Trial notes: a computed minibinder against a nucleotidyl transferase domain protein

Target, a polymerase nucleotidyl transferase domain-containing protein from Candidatus Desantisbacteria: MNNTPIEILSKRGLIEKFCKKNGIIFLGVFGSFARNETKEESDIDILAKFEHIGGLLEFIRVEYELSDLLGRKVDLVEEKGIPDLLKERIEKEIMPIYERRR
Starting binder, a 75-residue minibinder: MSEAQEQEVIRILRRAAELIKRNLKPFPKARIYSMIDDLENFAEYIKNNFIVSDELYKVIMESFETVKRMREKLQ

In silico complex, binder last:
């Protein structure tokens, strides 16, 4: 994914199918990409909320597959793993790209 | 195991170690112990079920050293 939100929007259907398949109930972009401060080689910081996750190996697989889907290296952060010091900042800047409707 | 499969396993082992080290302080201890167990179990599975190259064997041993050090820090 270059530095354009349009590429994320063009992949919205694929992202939705990916999230449903992997038990993801929320994905949001944060960090430099959400602030439009990315360089060409910058990783995309993505926060994920999972309904369930099978463990570390499954988390790594999801991260790699999401990177392939978005065309750029993803640094995936599970919502439960956010440092307390950063939670407020991340919540203010987060740009949702998927959220399961209830 | 093919060379491509070994490179994939090496990549996974290194990423797992990186995630464990990066998340040591902010995560609850129970979660970190689970991540450490996952790395150990995967490395043991590969070591015990495949004939591996010297390169992969070295990375497997590094994984076990990571597991040992992280458990000591969590005591």
């Amino acid at each position: 994914m270059n530095n354009t939100p349009i590429e994320i929007l063009s992949k919205r259907g694929l992202i939705e199918k990916f999230c449903k398949k992997n038990g993801i109930i929320f994905l949001g972009v944060f960090g430099s990409f959400a602030r439009n401060e990315t360089k060409e080689e910058s990783d995309i910081d993505i926060l994920a909320k999972f309904e369930h996750i099978g463990g570390l190996l499954e988390f790594i697989r999801v991260e790699y597959e999401l990177s392939d889907l978005l065309g750029r290296k993803v640094d995936l952060v599970e919502e439960k793993g956010i440092p307390d010091l950063l939670k407020e900042r991340i919540e203010k800047e987060i740009m949702p790209i998927y959220e399961r409707r209830r | 195991m093919s060379e491509a499969q070994e490179q994939e396993v090496i990549r996974i082992l290194r990423r797992a170690a990186e995630l464990i080290k990066r998340n040591l302080k902010p995560f609850p201890k129970a979660r970190i112990y689970s991540m450490i167990d996952d790395l150990e179990n995967f490395a043991e599975y590969i070591k015990n079920n495949f004939i591996v190259s010297d390169e992969l064997y070295k990375v497997i041993m590094e994984s076990f050293e990571t597991v040992k050090r992280m458990r000591e820090k969590l005591q």

Proteins of this family generally transfer nucleotides onto other molecules. The binder's site on the target combines a helical surface (Leu56, Leu57, Phe59, Ile60, Glu63, Tyr64), a neighboring strand (Asp75 to Glu78) and the stretch from Lys80 to Pro83. It is a mixed surface: greasy on the helices, acidic at Glu63, Asp75 and Glu78, and basic at Lys80. The starting binder meets it with its first helix, the loop that follows, and its second helix. All structures and effects below come from a predictive model, and no experiment has confirmed them. The parent sequence is the best design so far, and each trial is compared with it.

Trial 1 puts tryptophan in place of Leu19, in the binder's first helix. Basically, this mutation pushes predicted binding downward, and the parent sequence stays as it is. Leu19 rests against the target's Phe59 and Ile60. Tryptophan keeps both, adds Leu56, and its side chain hydrogen-bonds to the backbone of Leu76. More contacts do not bring a better result here; the bulk of tryptophan may be a poor fit for this spot.

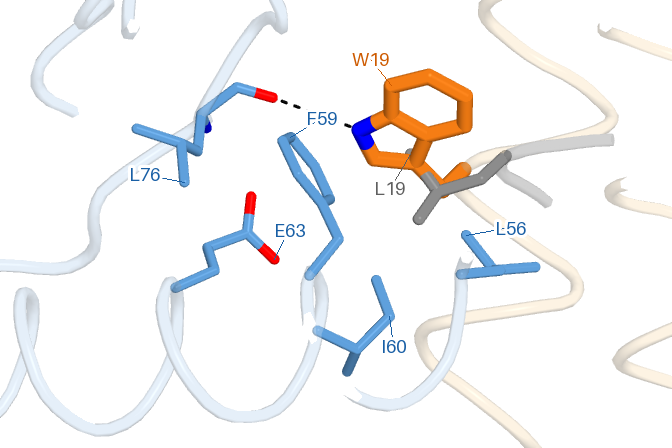
Tryptophan (orange) in place of the binder's Leu19 (gray), with the target's Leu56, Phe59, Ile60, Glu63 and Leu76 in blue. Dashes in these pictures mark polar contacts in a single prediction; the discussion ignores those that don't recur across predictions.

Trial 2 combines asparagine in place of Arg15 with serine in place of Arg22, both in the first helix. Mutant Asn15 and Ser22; the predicted target binding is severely diminished, and the parent sequence is kept. Arg15 lies along the target's Ile60 and Tyr64 and forms salt bridges with Glu63 and Asp75; Arg22 also pairs with Asp75. The model places neither new residue reliably. Both replacements are uncharged, so the loss probably reflects missing positive charge beside acidic residues, though the shares of the two cannot be separated.

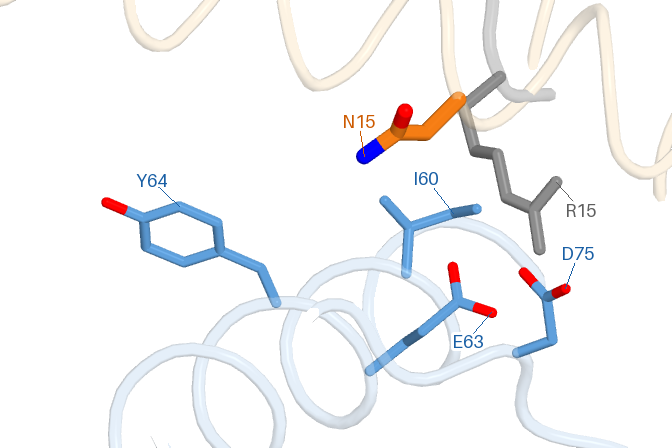
Asparagine in place of the binder's Arg15, near the target's Ile60, Glu63, Tyr64 and Asp75.

Trial 3 combines tryptophan in place of Arg22 with methionine in place of Asp38, which sits in the second helix. It is this pair whose consequences for binding are reported here: predicted binding worsens greatly, and the parent sequence stands. Arg22 gives up its salt bridge with the target's Asp75. Asp38 touches Leu56 and its side chain hydrogen-bonds to that residue's backbone, a bond methionine's side chain is poorly suited to replace. Neither new side chain has a trustworthy position, and the trial cannot say which mutation costs more.

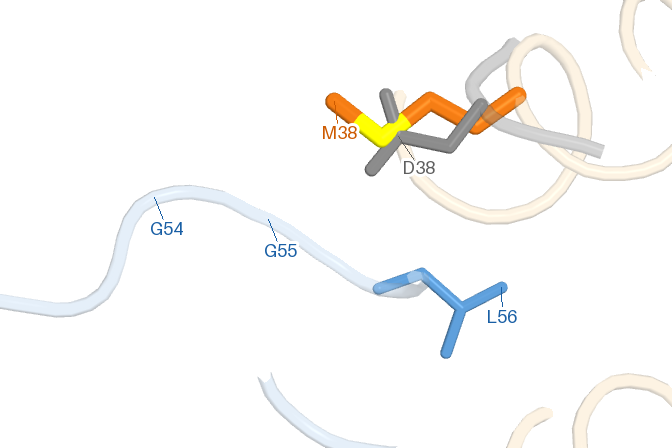
Methionine in place of the binder's Asp38, near the target's Gly54, Gly55 and Leu56.

Trial 4 puts tyrosine in place of Arg15, this time alone. With this mutation, the overall complex seems much more loosely bound in the model, so the parent sequence is unchanged. The arginine's contacts are those described in trial 2, and the tyrosine has no dependable placement. Tyrosine offers an aromatic ring but no positive charge, which is a likely reason for the loss next to the target's Glu63 and Asp75.

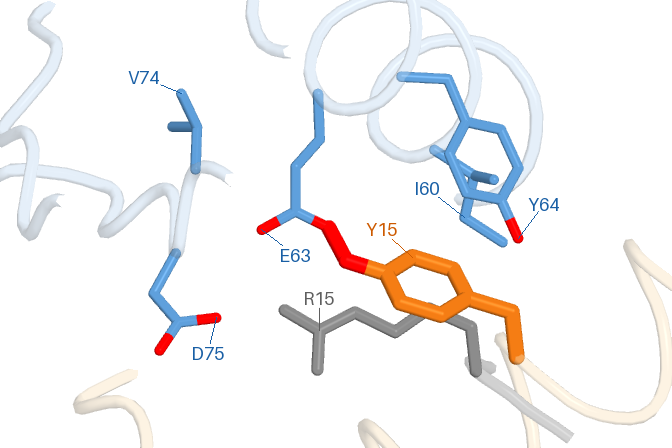
Tyrosine in place of the binder's Arg15, near the target's Ile60, Glu63, Tyr64, Val74 and Asp75.

Trial 5 puts leucine in place of Phe27, in the loop after the first helix. The modelled complex between the target and the Leu27 variant binds far more tightly than the parent sequence, and leucine is carried forward. Phe27 touches the target's Gly81. Leucine keeps that contact and adds Lys80, while the neighboring Pro26 now reaches Gly81 as well. The smaller, non-aromatic side chain perhaps lets the loop settle better against this stretch.

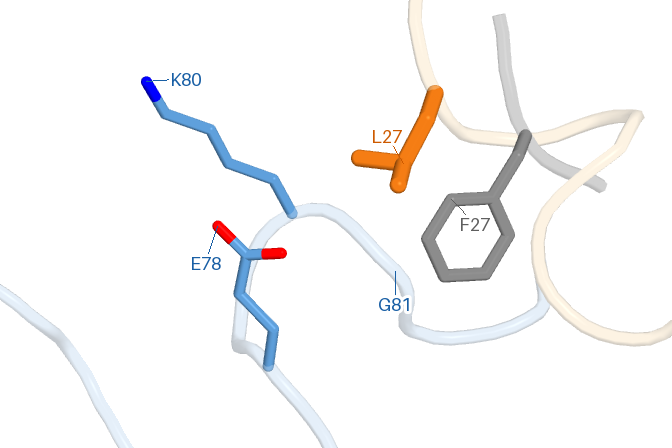
Leucine in place of the binder's Phe27, near the target's Glu78, Lys80 and Gly81.

Trial 6 returns to the first helix, with lysine in place of Leu19. Basically, this mutation pushes predicted binding sharply downward, and the parent sequence, now with Leu27, remains. In this parent Leu19 contacts the target's Leu56, Phe59 and Ile60. Lysine keeps only Phe59, though it gains salt bridges with Glu63 and Asp75 and a side-chain hydrogen bond to the backbone of Leu76. Elsewhere, Ile12 loses Ile60 and Pro26 loses Gly81. The new polar bonds apparently do not repay the lost greasy contact.

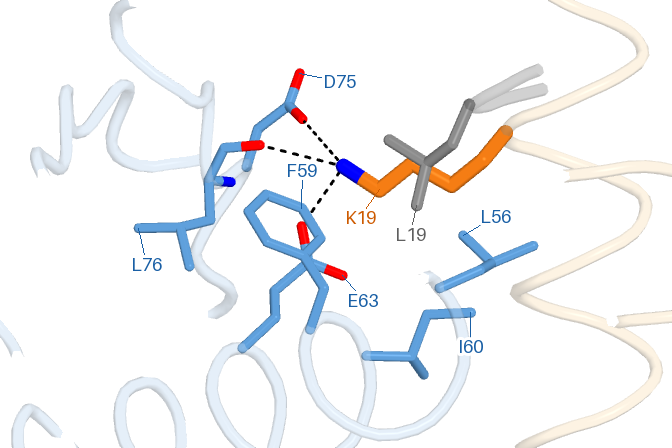
Lysine in place of the binder's Leu19, near the target's Leu56, Phe59, Ile60, Glu63, Asp75 and Leu76.

Trial 7 puts glutamate in place of Arg31, in the second helix. Mutant Glu31; the predicted target binding is preserved, and the parent sequence keeps its arginine. Arg31 forms a salt bridge with the target's Glu78, while glutamate forms one with Lys80 instead. The charge reverses, but the target has a partner of either sign close by, which may be why little changes.

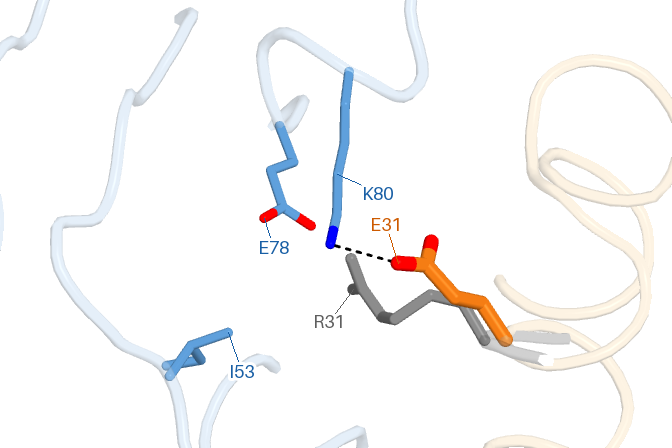
Glutamate in place of the binder's Arg31, near the target's Ile53, Glu78 and Lys80.

Trial 8 combines threonine in place of Ile12, in the first helix, with asparagine in place of Pro26, in the loop. It is this pair whose consequences for binding are reported here: predicted binding improves, and both mutations are carried forward. Threonine still touches the target's Ile60, as isoleucine does. Asparagine keeps the proline's contact with Gly81 and adds Pro83. That extra contact may help, but the two mutations are not tested apart, so neither can claim the gain.

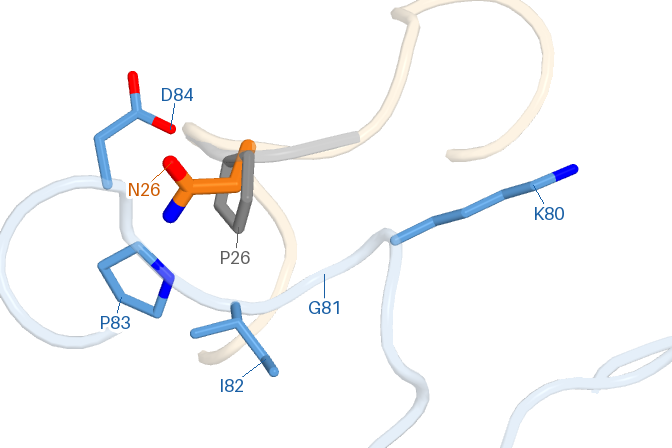
Asparagine in place of the binder's Pro26, near the target's Lys80, Gly81, Ile82, Pro83 and Asp84.

Trial 9 combines proline in place of Ile51, in a later loop, with glutamate in place of Arg69, in the third helix. With these mutations, the overall complex seems just as tightly bound in the model, and the parent sequence is retained. None of the four side chains, old or new, has a steady contact with the target, which fits the lack of effect.

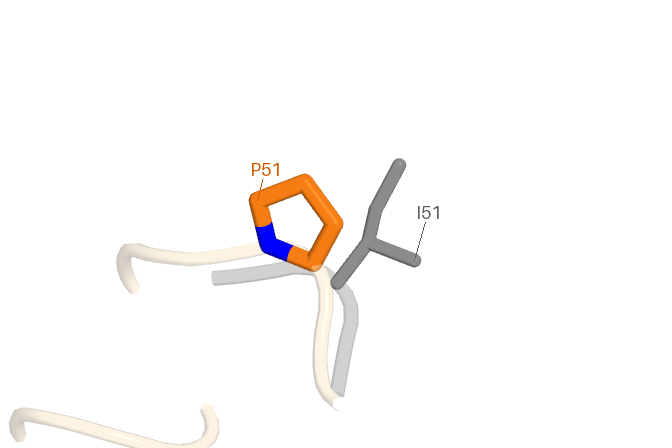
Proline in place of the binder's Ile51, with no target residue close enough to be drawn.

Trial 10 puts leucine in place of Met35, in the second helix. The modelled complex between the target and the Leu35 variant binds far less tightly than the parent sequence, which therefore stays. Both side chains are greasy and both touch the target's Leu56. The only recorded loss is at a distance, where the binder's Leu27 no longer meets Gly81. These contacts do not really explain so large a drop.

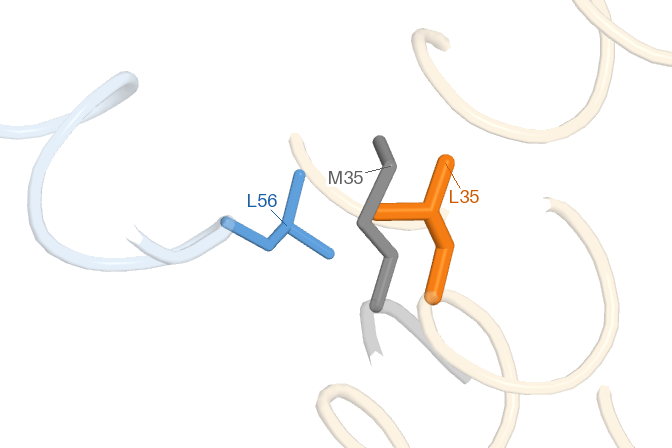
Leucine in place of the binder's Met35, near the target's Leu56.

Trial 11 puts methionine in place of Glu8, near the start of the first helix. Basically, this mutation pushes predicted binding nowhere, and the parent sequence is not replaced. Glu8 has no steady contact with the target, whereas methionine lies against Tyr64. A single added greasy contact at this end of the helix seems to be worth little.

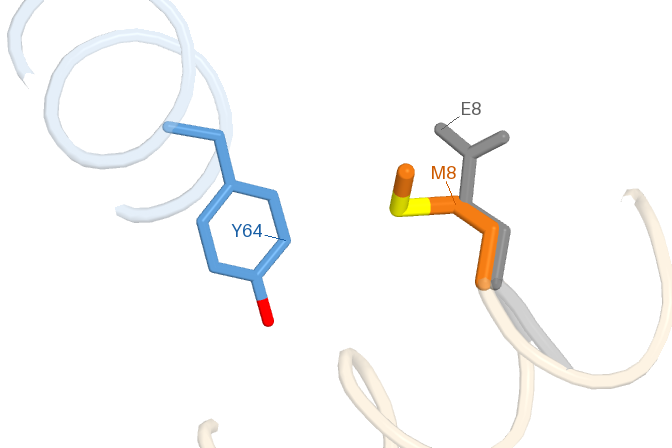
Methionine in place of the binder's Glu8, near the target's Tyr64.

Trial 12 combines lysine in place of Arg11, in the first helix, with arginine in place of Lys68, in the third. Mutant Lys11 and Arg68; the predicted target binding is preserved, and the parent sequence continues. Arg11 hydrogen-bonds to the target's Tyr64 through its own backbone and also lies against that residue. Lysine keeps the backbone bond but not the side-chain contact. Position 68 has no steady contact either way. Both swaps keep the positive charge.

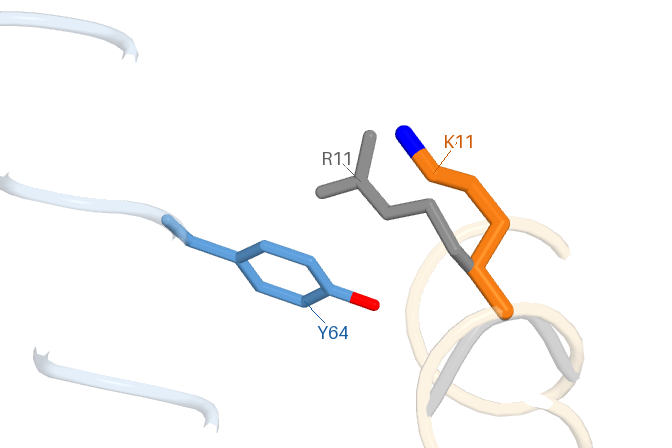
Lysine in place of the binder's Arg11, near the target's Tyr64.

Trial 13 combines threonine in place of Ser2, in the loop at the start of the chain, with valine in place of Leu24, toward the end of the first helix. It is this pair whose consequences for binding are reported here: predicted binding holds, and the parent sequence is unaltered. Neither position steadily contacts the target before or after, and each swap keeps the general character of the side chain.

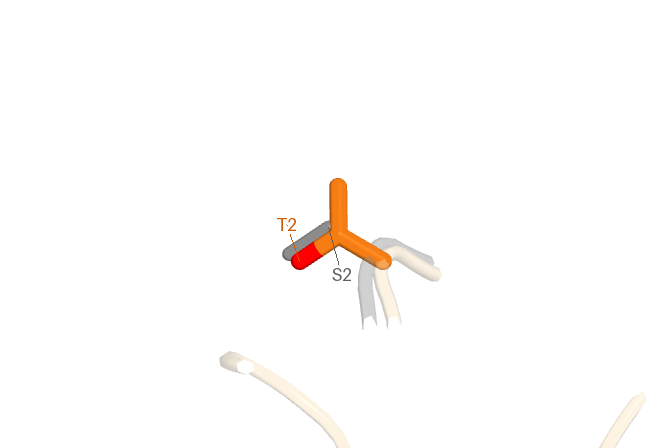
Threonine in place of the binder's Ser2, with no target residue close enough to be drawn.

Trial 14 puts lysine in place of Arg15. With this mutation, the overall complex seems more loosely bound in the model, and the arginine is kept. In the parent sequence Arg15 touches the target's Ile60 and forms salt bridges with both Glu63 and Asp75. Lysine retains Ile60, gains Tyr64 and keeps the bridge to Glu63, but loses the one to Asp75. Positive charge alone seems not to be enough; reaching both acids probably matters.

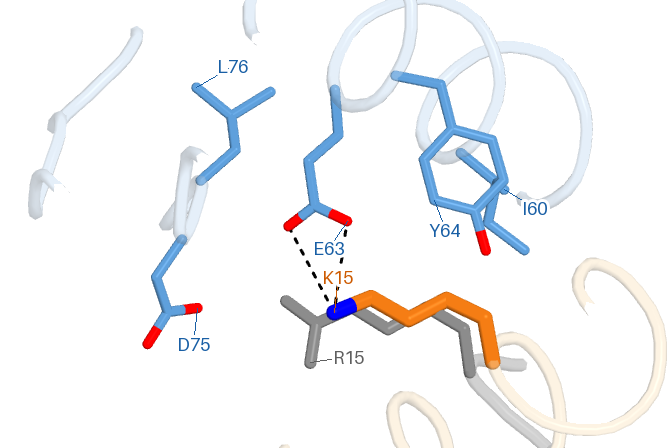
Lysine in place of the binder's Arg15, near the target's Ile60, Glu63, Tyr64, Asp75 and Leu76.

Trial 15 combines aspartate in place of Arg11 with histidine in place of Arg15. The modelled complex between the target and this double variant binds far less tightly than the parent sequence, which holds its place. Aspartate has only a marginal contact with the target's Tyr64, and the backbone hydrogen bond there is gone. Histidine touches Ile60, Glu63 and Tyr64 and hydrogen-bonds to Glu63, but both salt bridges are lost. That loss is a plausible cause, though the contribution of each mutation stays unresolved.

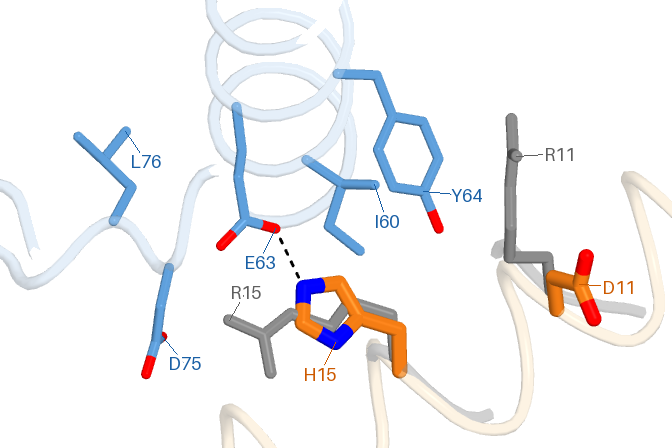
Histidine in place of the binder's Arg15 and aspartate in place of Arg11, near the target's Ile60, Glu63, Tyr64, Asp75 and Leu76.

Trial 16 puts lysine in place of Arg11 on its own. Basically, this mutation pushes predicted binding nowhere, and the parent sequence stays. Lysine keeps both the backbone hydrogen bond to the target's Tyr64 and the side-chain contact with it. The two residues share a positive charge and a long side chain, so they are probably interchangeable here.

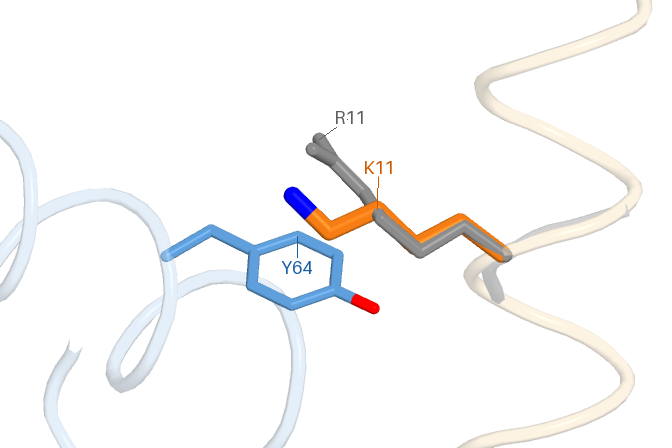
Lysine in place of the binder's Arg11, near the target's Tyr64.

Trial 17 puts tyrosine in place of Met35. Mutant Tyr35; the predicted target binding is preserved, and methionine remains in the parent sequence. Tyrosine keeps the contact with the target's Leu56, adds Gly55 and hydrogen-bonds to Glu78. The additions bring no visible benefit, and the contacts do not show why.

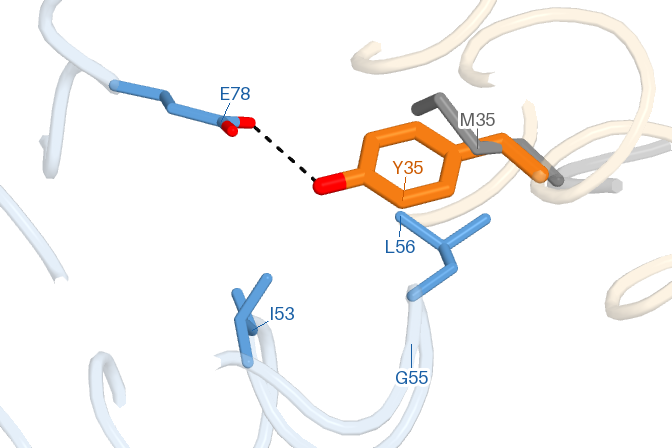
Tyrosine in place of the binder's Met35, near the target's Ile53, Gly55, Leu56 and Glu78.

Trial 18 puts tyrosine in place of Asn26, in the loop. It is this mutation whose consequences for binding are reported here: predicted binding worsens, and asparagine is kept. Asn26 touches the target's Gly81 and Pro83. Tyrosine holds on to Pro83 only, and the binder's Leu27 loses Lys80. The larger aromatic side chain possibly disturbs the loop's fit.

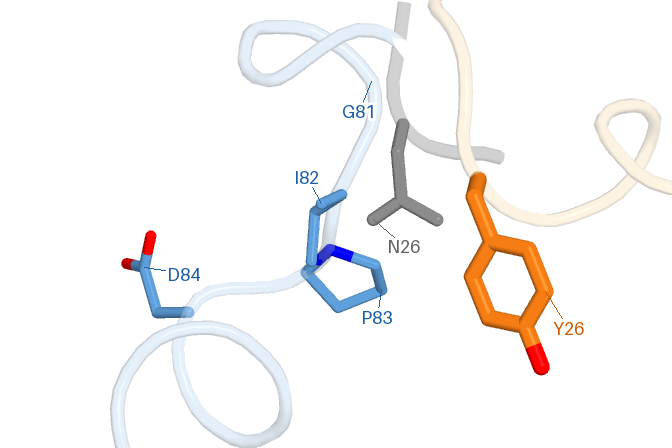
Tyrosine in place of the binder's Asn26, near the target's Gly81, Ile82, Pro83 and Asp84.

Trial 19 puts asparagine in place of Ala16, in the first helix. With this mutation, the overall complex seems much more loosely bound in the model, and the parent sequence is kept. Ala16 sits against the target's Leu56, and the asparagine cannot be placed with confidence. A larger, polar side chain is probably unwelcome on this greasy surface.

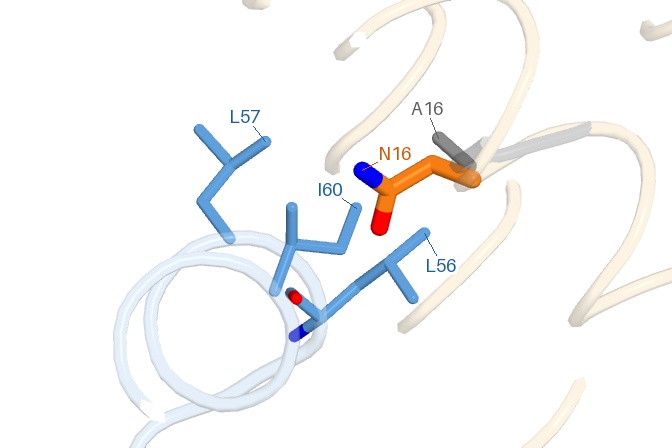
Asparagine in place of the binder's Ala16, with the variant laid onto the earlier design's pose, near the target's Leu56, Leu57 and Ile60.

The overall best is the parent sequence set in trial 8, which carries Thr12, Asn26 and Leu27. Its predicted binding is far better than that of the starting binder, and its modelled interface is confident.

Final binder: MSEAQEQEVIRTLRRAAELIKRNLKNLPKARIYSMIDDLENFAEYIKNNFIVSDELYKVIMESFETVKRMREKLQ

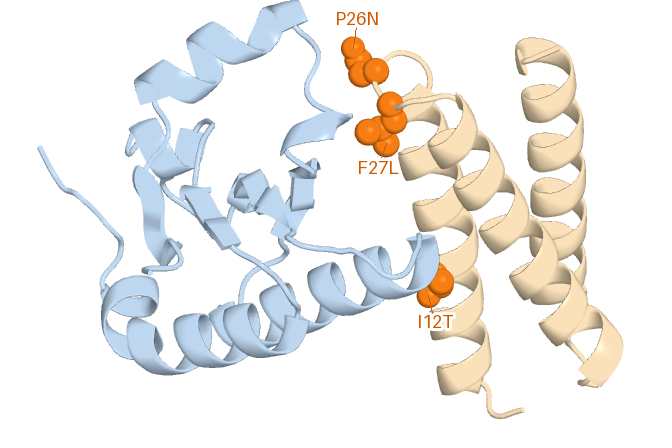
The whole final complex, with the target in pale blue, the binder in pale orange, and the side chains that differ from the start as orange spheres.

What this target wants, as far as the predictions go, is a greasy first helix with well-placed positive charge. They favor leucine at position 19 and small alanine at 16, against the target's Leu56 and its helical neighbors; tryptophan or lysine at 19, and asparagine at 16, are best avoided. They favor arginine at 15, bridging Glu63 and Asp75. Lysine is a weaker substitute, and tyrosine does much worse. Position 11 accepts arginine or lysine.

In the loop, the predictions favor leucine over phenylalanine at 27 and asparagine over tyrosine at 26, facing Lys80 to Pro83. The benefit of Thr12 and Asn26 is known only for the pair. In the second helix, methionine or tyrosine suits position 35 and leucine does not, for reasons the contacts leave open, while position 31 tolerates either charge. Arg22 and Asp38 look worth keeping for their polar bonds, but they change only alongside other mutations, so that advice is tentative. Finally, an added contact is not a gain in itself: several mutations here add one and bring no predicted improvement.